Engineer: The target is human Target of Myb protein 1, with the sequence: GPLGSEQIGKLRSELEMVSGNVRVMSEMLTELVPTQAEPADLELLQELNRTCRAMQQRVLELIPQIANEQLTEELLIVNDNLNNVFLRHERFERFRTGQTTKA

The starting minibinder is: MSEKDQELLDKALEILEEIRKIAREGGSKEEFEKLKSELEELQSEGSDLSKSIKKIMAFIKKIIERGLKKFQ

Predicted complex (target, then binder):
């Protein structure tokens, strides 16, 4: 359906917040060594993972509701970034806990 | 997330972007010291910072201090 300028602005602010949380999570996954990560950082990663997964559910609910082609593309890009960071986090956890599987 | 939390997250992300810029282009001790001072100012802005924001700032501070150790 049609969105006014205020609703579009609010949506873009929400996407910026999602992207910010993804960015922190991504940087942590790059910086931390799985076998040496401190408990506080592991807790933050878990909190970010839960937050980002909740944000993804909202993004997925919005995609079929948006008629604007540019906004739909932005939502799809954000969702792709979320999936990437989740995959990285899952691999980080498998390595940290010794559950790494040979390919 | 409160309006204050979002504001603090935005500022912390700006610091994180500056750290990335230094990593790409090279940087100085003075640049890291400036970023450390900026982060410490953000940490002092509220005794009532959300738990998540405090943890994010602590993580960023570790990155800055690791960068500073290169100059010791």

Analyst: All structures and binding outcomes here are computer predictions, not measurements.

Engineer: What happens with Leu9Tyr, Leu16Asp and Ser52Tyr in the binder?

Analyst: Predicted binding is weaker, so the starting design remains the current lead. Both tyrosines hydrogen-bond to target Asn21, and Tyr52 also rests against target Glu47, Leu48 and Thr51. However, where binder Leu16 lay against target Glu27, aspartate sets one negative charge beside another. That repulsion may outweigh the new contacts.

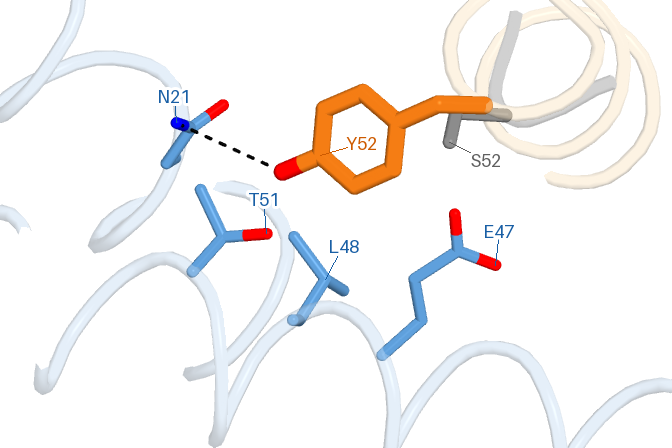
Ser52Tyr near target Asn21, Glu47, Leu48 and Thr51, with the old side chain gray, the new one orange and target residues blue. Only one of the repeated predictions is pictured each time, with dashes for its possible hydrogen bonds; only those that persist from model to model count as bonds in the text.

Engineer: How about Lys51Ala with Phe59Asp?

Analyst: The pair scores far below the current lead, with no reliable bound arrangement. Binder Lys51 has no stable contact to lose, but Phe59, on helix 3, nestles against target Glu27, Met28, Glu31 and Leu32. Swapping that ring for a small acid beside glutamates is the likelier cause.

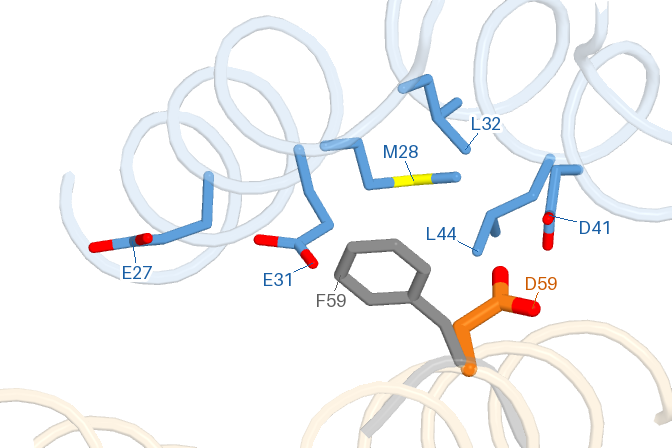
Phe59Asp laid onto the earlier design's pose, near target Glu27, Met28, Glu31 and Leu32.

Engineer: And Leu16Ile, Lys55Glu and Ile56Ala?

Analyst: They are predicted to impair binding severely, and the binder's placement becomes uncertain. In the current lead, Lys55 forms a salt bridge with target Glu47, and Ile56 covers target Val24 and Leu44. Reversing the charge and shrinking the hydrophobic side chain could each hurt, as could reshaping binder position 16.

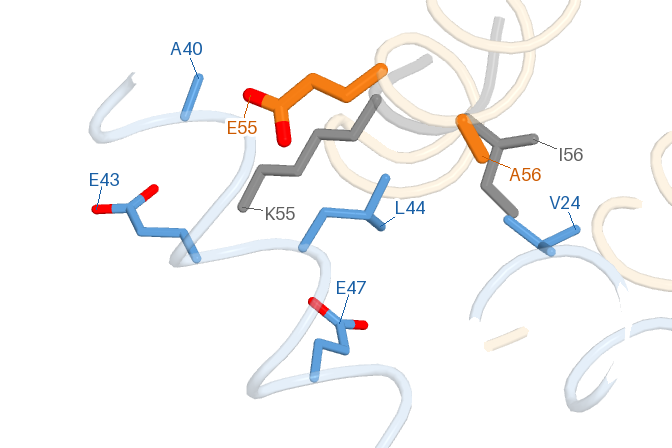
Lys55Glu and Ile56Ala with target Val24, Leu44 and Glu47.

Engineer: What do Ser52Ile, Lys62Met and Arg66Tyr do?

Analyst: This variant ranks far lower and has no dependable pose. Binder Ser52 only grazes the target, but Lys62 pairs with target Glu38 and Asp41, and Arg66 with target Glu31. Neutral replacements cannot form those salt bridges, which suggests this acidic patch favors positive partners.

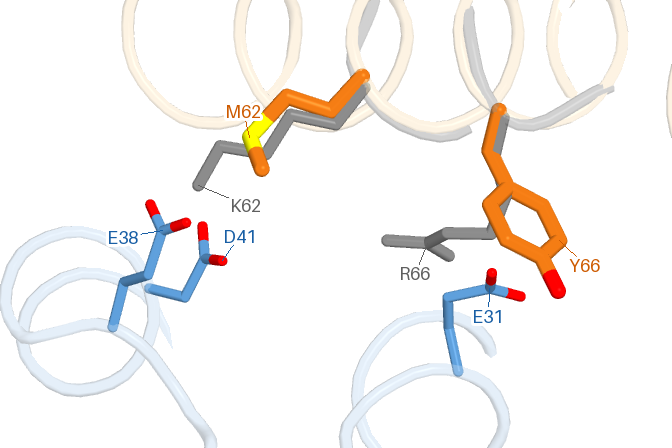
Lys62Met and Arg66Tyr laid onto the earlier design's pose, near target Glu31, Glu38 and Asp41.

Engineer: What comes of Leu13Arg with Phe59Lys?

Analyst: Predicted binding is much weaker, and no clear complex emerges. Binder Leu13, on helix 1, sits against target Gly20 and Arg23, so arginine could meet a like charge. Lysine at binder position 59 might suit the nearby glutamates, but it offers target Met28 and Leu32 no broad hydrophobic face.

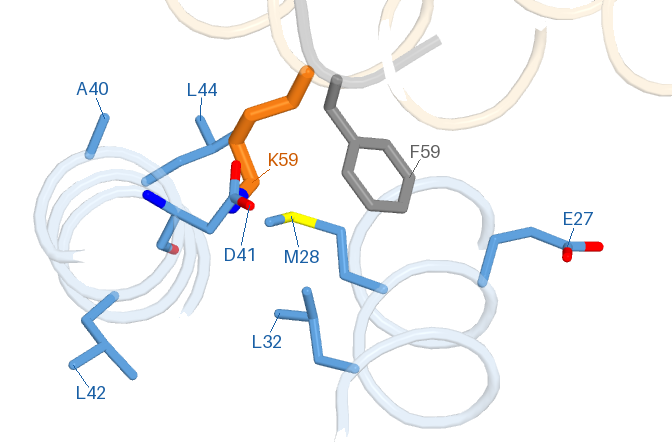
Phe59Lys laid onto the earlier design's pose, near target Glu27, Met28 and Leu32.

Engineer: How does a step with Glu17Trp, Lys55His and Ile56Val fare?

Analyst: It scores far below the current lead, without a trustworthy pose. Tryptophan cannot replace binder Glu17's salt bridge to target Arg23, and a mostly neutral histidine is a poor substitute for Lys55 opposite target Glu47. Valine also trims the side chain facing target Val24 and Leu44, but its share cannot be separated.

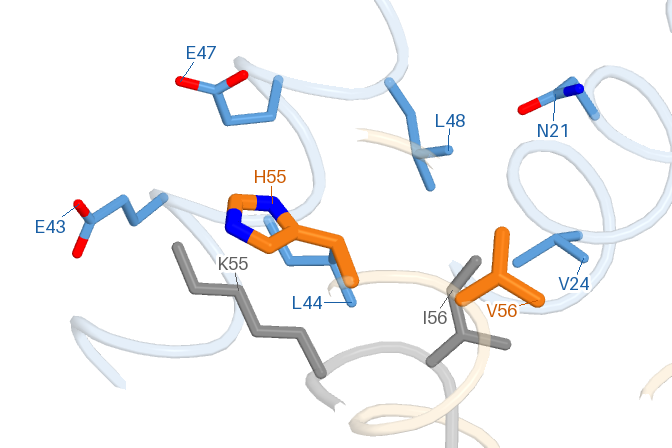
Lys55His and Ile56Val with target Val24, Leu44 and Glu47.

Engineer: What about Gln6Phe, Leu16Arg and Phe59Tyr?

Analyst: The set is predicted to impair binding greatly, leaving the docking unresolved. The original side chains meet target Met17, Glu27 and the patch around Met28, respectively. Tyrosine's hydroxyl might be awkward in that patch, yet arginine looks compatible with target Glu27, so the old contacts offer no clear explanation.

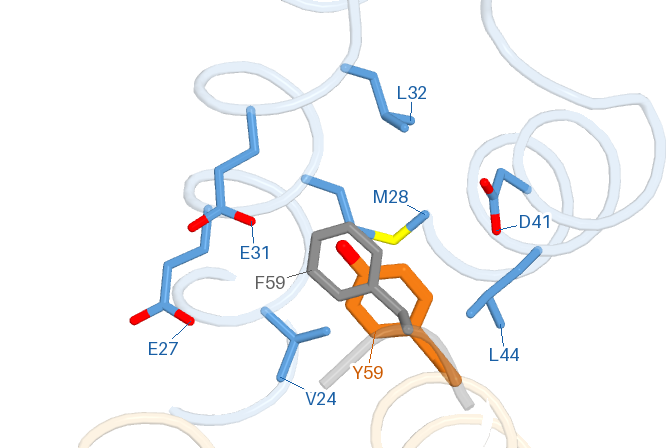
Phe59Tyr with target Glu27, Met28, Glu31 and Leu32.

Engineer: Suppose the edits are Gln6Met, Arg20Asn and Lys55Met?

Analyst: That design ranks lower. Binder Met6 keeps the contact with target Met17, and Met55 lies along target Ala40, Glu43 and Leu44. But the salt bridges from binder Arg20 to target Glu27 and from Lys55 to target Glu47 disappear. The added packing, and a new bridge from binder Lys51 to target Glu43, apparently fail to compensate.

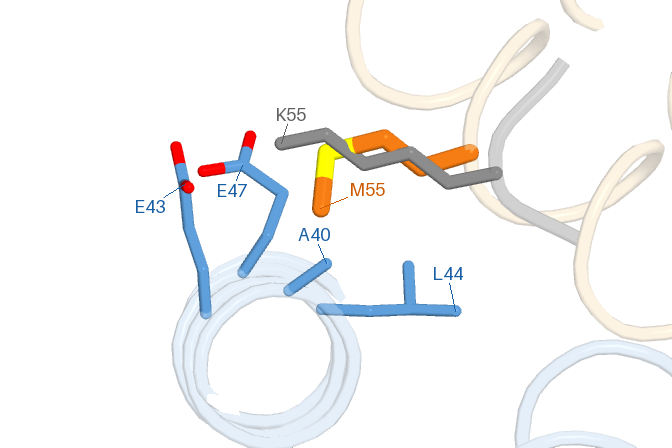
Lys55Met with target Ala40, Glu43, Leu44 and Glu47.

Engineer: And Lys62Arg together with Arg66Leu?

Analyst: Predicted binding is far weaker. Binder Arg62 keeps the bridge to target Asp41 but not to Glu38, while Leu66 makes no lasting contact. Target Glu31 loses both its salt bridge and its contact with binder Phe59, so this end of the interface seems to loosen.

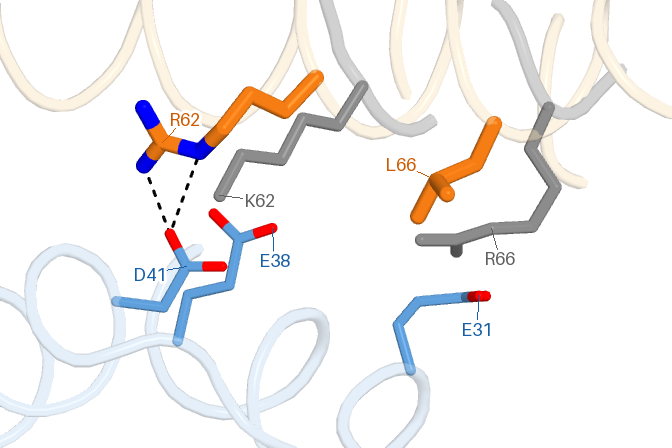
Lys62Arg and Arg66Leu with target Glu31, Glu38 and Asp41.

Engineer: Where do Leu13Tyr, Arg20Trp and Ile56Val land?

Analyst: They score far below the current lead, with no convincing placement. Tyrosine may be too bulky where binder Leu13 approaches target Gly20 and Arg23, and tryptophan gives up the charge pairing with target Glu27. Valine again comes with other edits, so its own effect stays unknown.

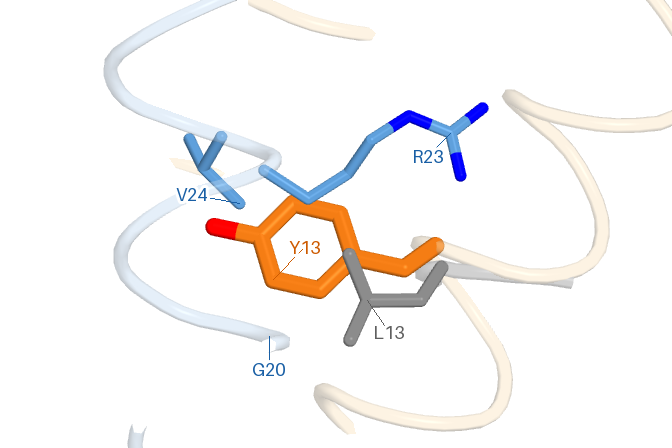
Leu13Tyr laid onto the earlier design's pose, near target Gly20, Arg23 and Val24.

Engineer: What happens with Gln6Val, Arg20Lys and Lys62Tyr?

Analyst: The variant ranks much lower, and its binding mode is undetermined. Tyrosine removes the positive charge facing target Glu38 and Asp41, a plausible cause. Lysine keeps the charge at binder position 20 but has less reach toward target Glu27, and valine may meet target Met17 differently.

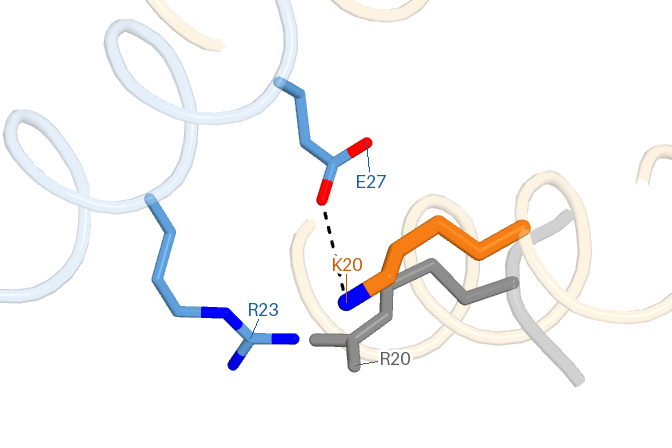
Arg20Lys with target Arg23 and Glu27.

Engineer: How about Leu16Glu, Glu17Trp and Arg20Tyr?

Analyst: These are predicted to impair binding sharply, with no credible pose. They remove helix 1's salt bridges to target Arg23 and Glu27 and place an acid near that same glutamate. The binder probably stops complementing the charges along this stretch.

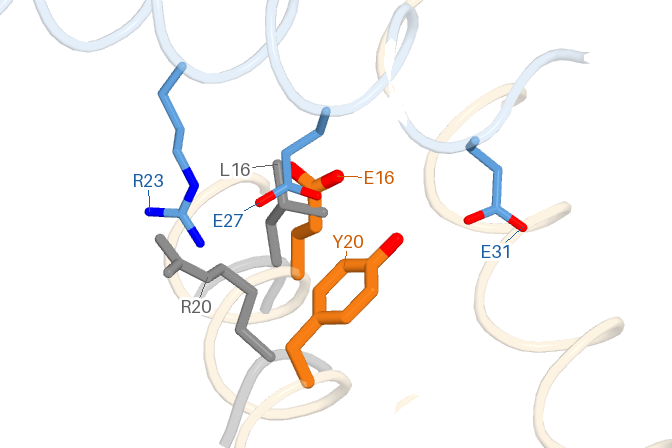
Arg20Tyr and Leu16Glu laid onto the earlier design's pose, near target Arg23, Glu27 and Glu31.

Engineer: What do Gln6Arg and Ser52Thr do?

Analyst: Predicted binding is stronger, and this becomes the current lead. Binder Arg6 still touches target Met17 and adds a salt bridge to target Glu16. Thr52 rests against target Glu47 and hydrogen-bonds to it, where serine only brushed it. Either edit could account for the gain.

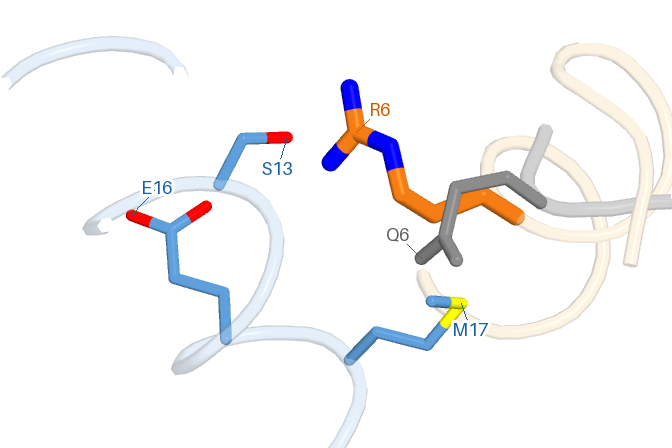
Gln6Arg with target Ser13, Glu16 and Met17.

Engineer: On that design, what comes of Leu16Lys, Ile56Val and Phe59Trp?

Analyst: They are predicted to improve binding, so they join the current lead. Binder Lys16 bridges to target Glu27 and Glu31, although Arg66 loses its bridge to the latter. Trp59 keeps a ring against target Glu27, Met28 and Glu31 while giving up Leu32. Val56 still contacts target Val24 and Leu44, so valine is tolerated in this setting. The lysine's charge pairing is an appealing explanation, but it is not isolated, and arginine there belonged to a much lower-ranking variant.

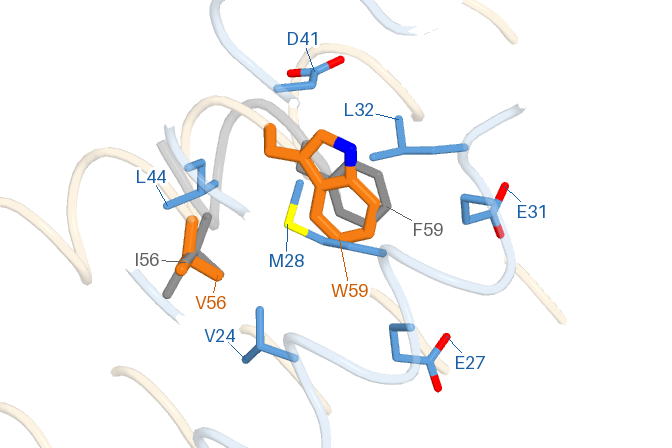
Phe59Trp and Ile56Val with target Val24, Glu27, Met28, Glu31, Leu32 and Leu44.

Engineer: And Glu3Ala, Asp10Asn and Glu14Asp?

Analyst: The result scores above the current lead and replaces it. None of the old side chains holds a steady target contact at this stage. Now binder Asp14 forms a salt bridge with target Arg23, Asn10 lightly touches the same arginine, and Ala3 stays out of contact. The shorter acid may be better placed, and shedding negative charge elsewhere may suit this largely acidic site.

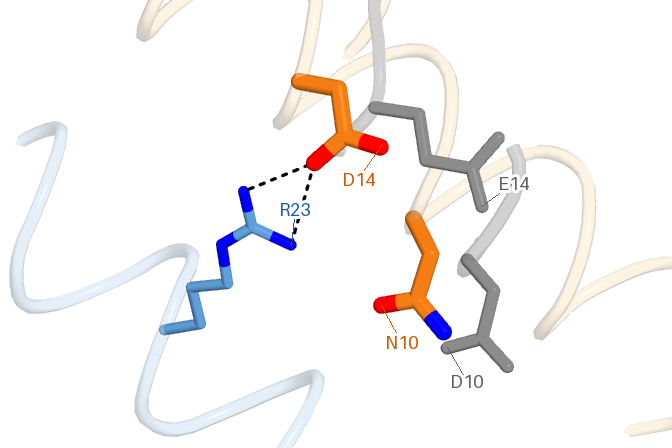
Glu14Asp and Asp10Asn with target Arg23.

Engineer: How do Met1Pro, Thr52Gln and Lys55Tyr fare?

Analyst: Predicted binding is far weaker, and the complex is poorly defined. The edits disturb binder Met1's contact with target Met17, along with both Thr52's hydrogen bond and Lys55's salt bridge to target Glu47. The last fits a pattern: every variant without a full positive charge at binder position 55 has ranked lower, though always with other edits.

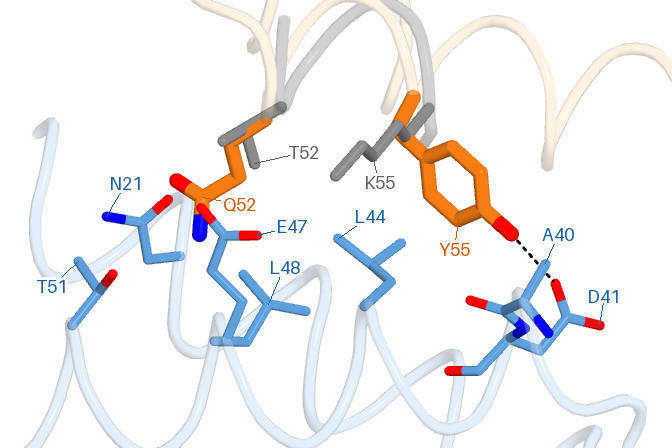
Thr52Gln and Lys55Tyr with target Leu44, Glu47, Leu48 and Thr51.

Engineer: What about Leu13Phe with Arg66Trp?

Analyst: This pair ranks far below the current lead. Binder Phe13 touches target Arg23, Val24 and Glu27, but leucine's backbone hydrogen bond to that arginine is gone, and binder Leu9 leaves target Gly20. The ring may be nudging helix 1 out of place. Binder Arg66, by now paired with target Glu38, gives way to a tryptophan that only skims it.

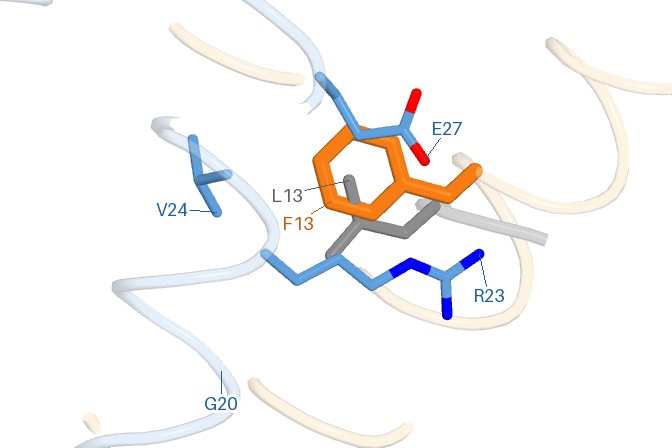
Leu13Phe with target Gly20, Arg23, Val24 and Glu27.

Engineer: What happens with Arg6Leu, Lys55Arg and Gly67His?

Analyst: They are predicted to improve binding and are carried forward. Binder Arg6 by this point simply lies against target Glu16 and Met17, and leucine does the same. Arg55 preserves the contact with target Leu44 and the bridge to Glu47, while binder position 67 makes no steady contact before or after. The essentially unchanged contacts do not explain the gain.

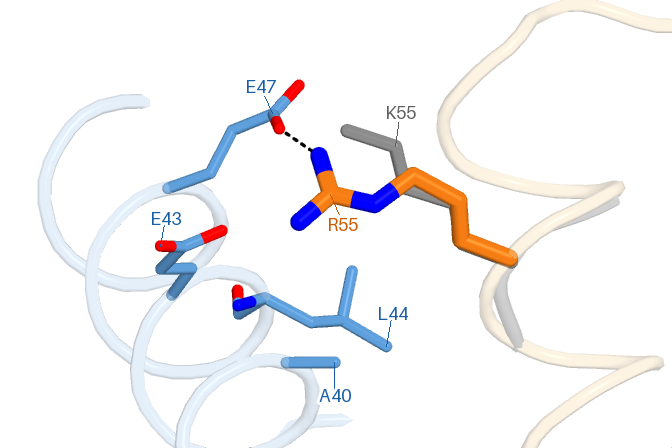
Lys55Arg with target Ala40, Glu43, Leu44 and Glu47.

Engineer: Which design is best overall?

Analyst: The one from that step, which ranks far above the start and has a confidently predicted interface: MSAKDLELLNKALDIKEEIRKIAREGGSKEEFEKLKSELEELQSEGSDLSKTIKRVMAWIKKIIERHLKKFQ

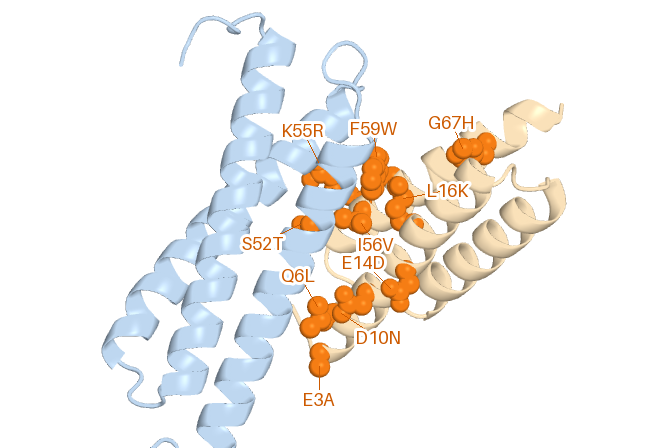
The whole final complex, with the target pale blue, the binder pale orange and side chains that differ from the start as orange spheres.

Engineer: So what does this target want from a binder?

Analyst: The predictions favor a hydrophobic center bordered by matched charges, though the edits came in groups, so each preference is an inference. In the center, they favor binder Leu9 and Leu13 along target Gly20, Arg23 and Val24, valine or isoleucine at 56 against target Val24 and Leu44, and tryptophan or phenylalanine at 59 over target Met28. Binder Met1 and Leu6 cover target Met17, and Ile63 meets target Glu31.

Around that center, they favor positive side chains facing the target's acids: binder Lys16 for Glu27 and Glu31, Arg20 for Glu27, arginine or lysine at 55 for Glu47, and Lys62 for Glu38 and Asp41. Binder Thr52 adds a hydrogen bond to target Glu47. Target Arg23 calls for the opposite charge, supplied by binder Asp14 and Glu17, with a hydrogen bond from Asn10.

The predictions disfavor acids at binder positions 16 and 55, charged residues at 59, bulkier side chains at 13, and trading salt bridges for neutral side chains. That includes replacing binder Arg66, even though it has no steady contact in the final model.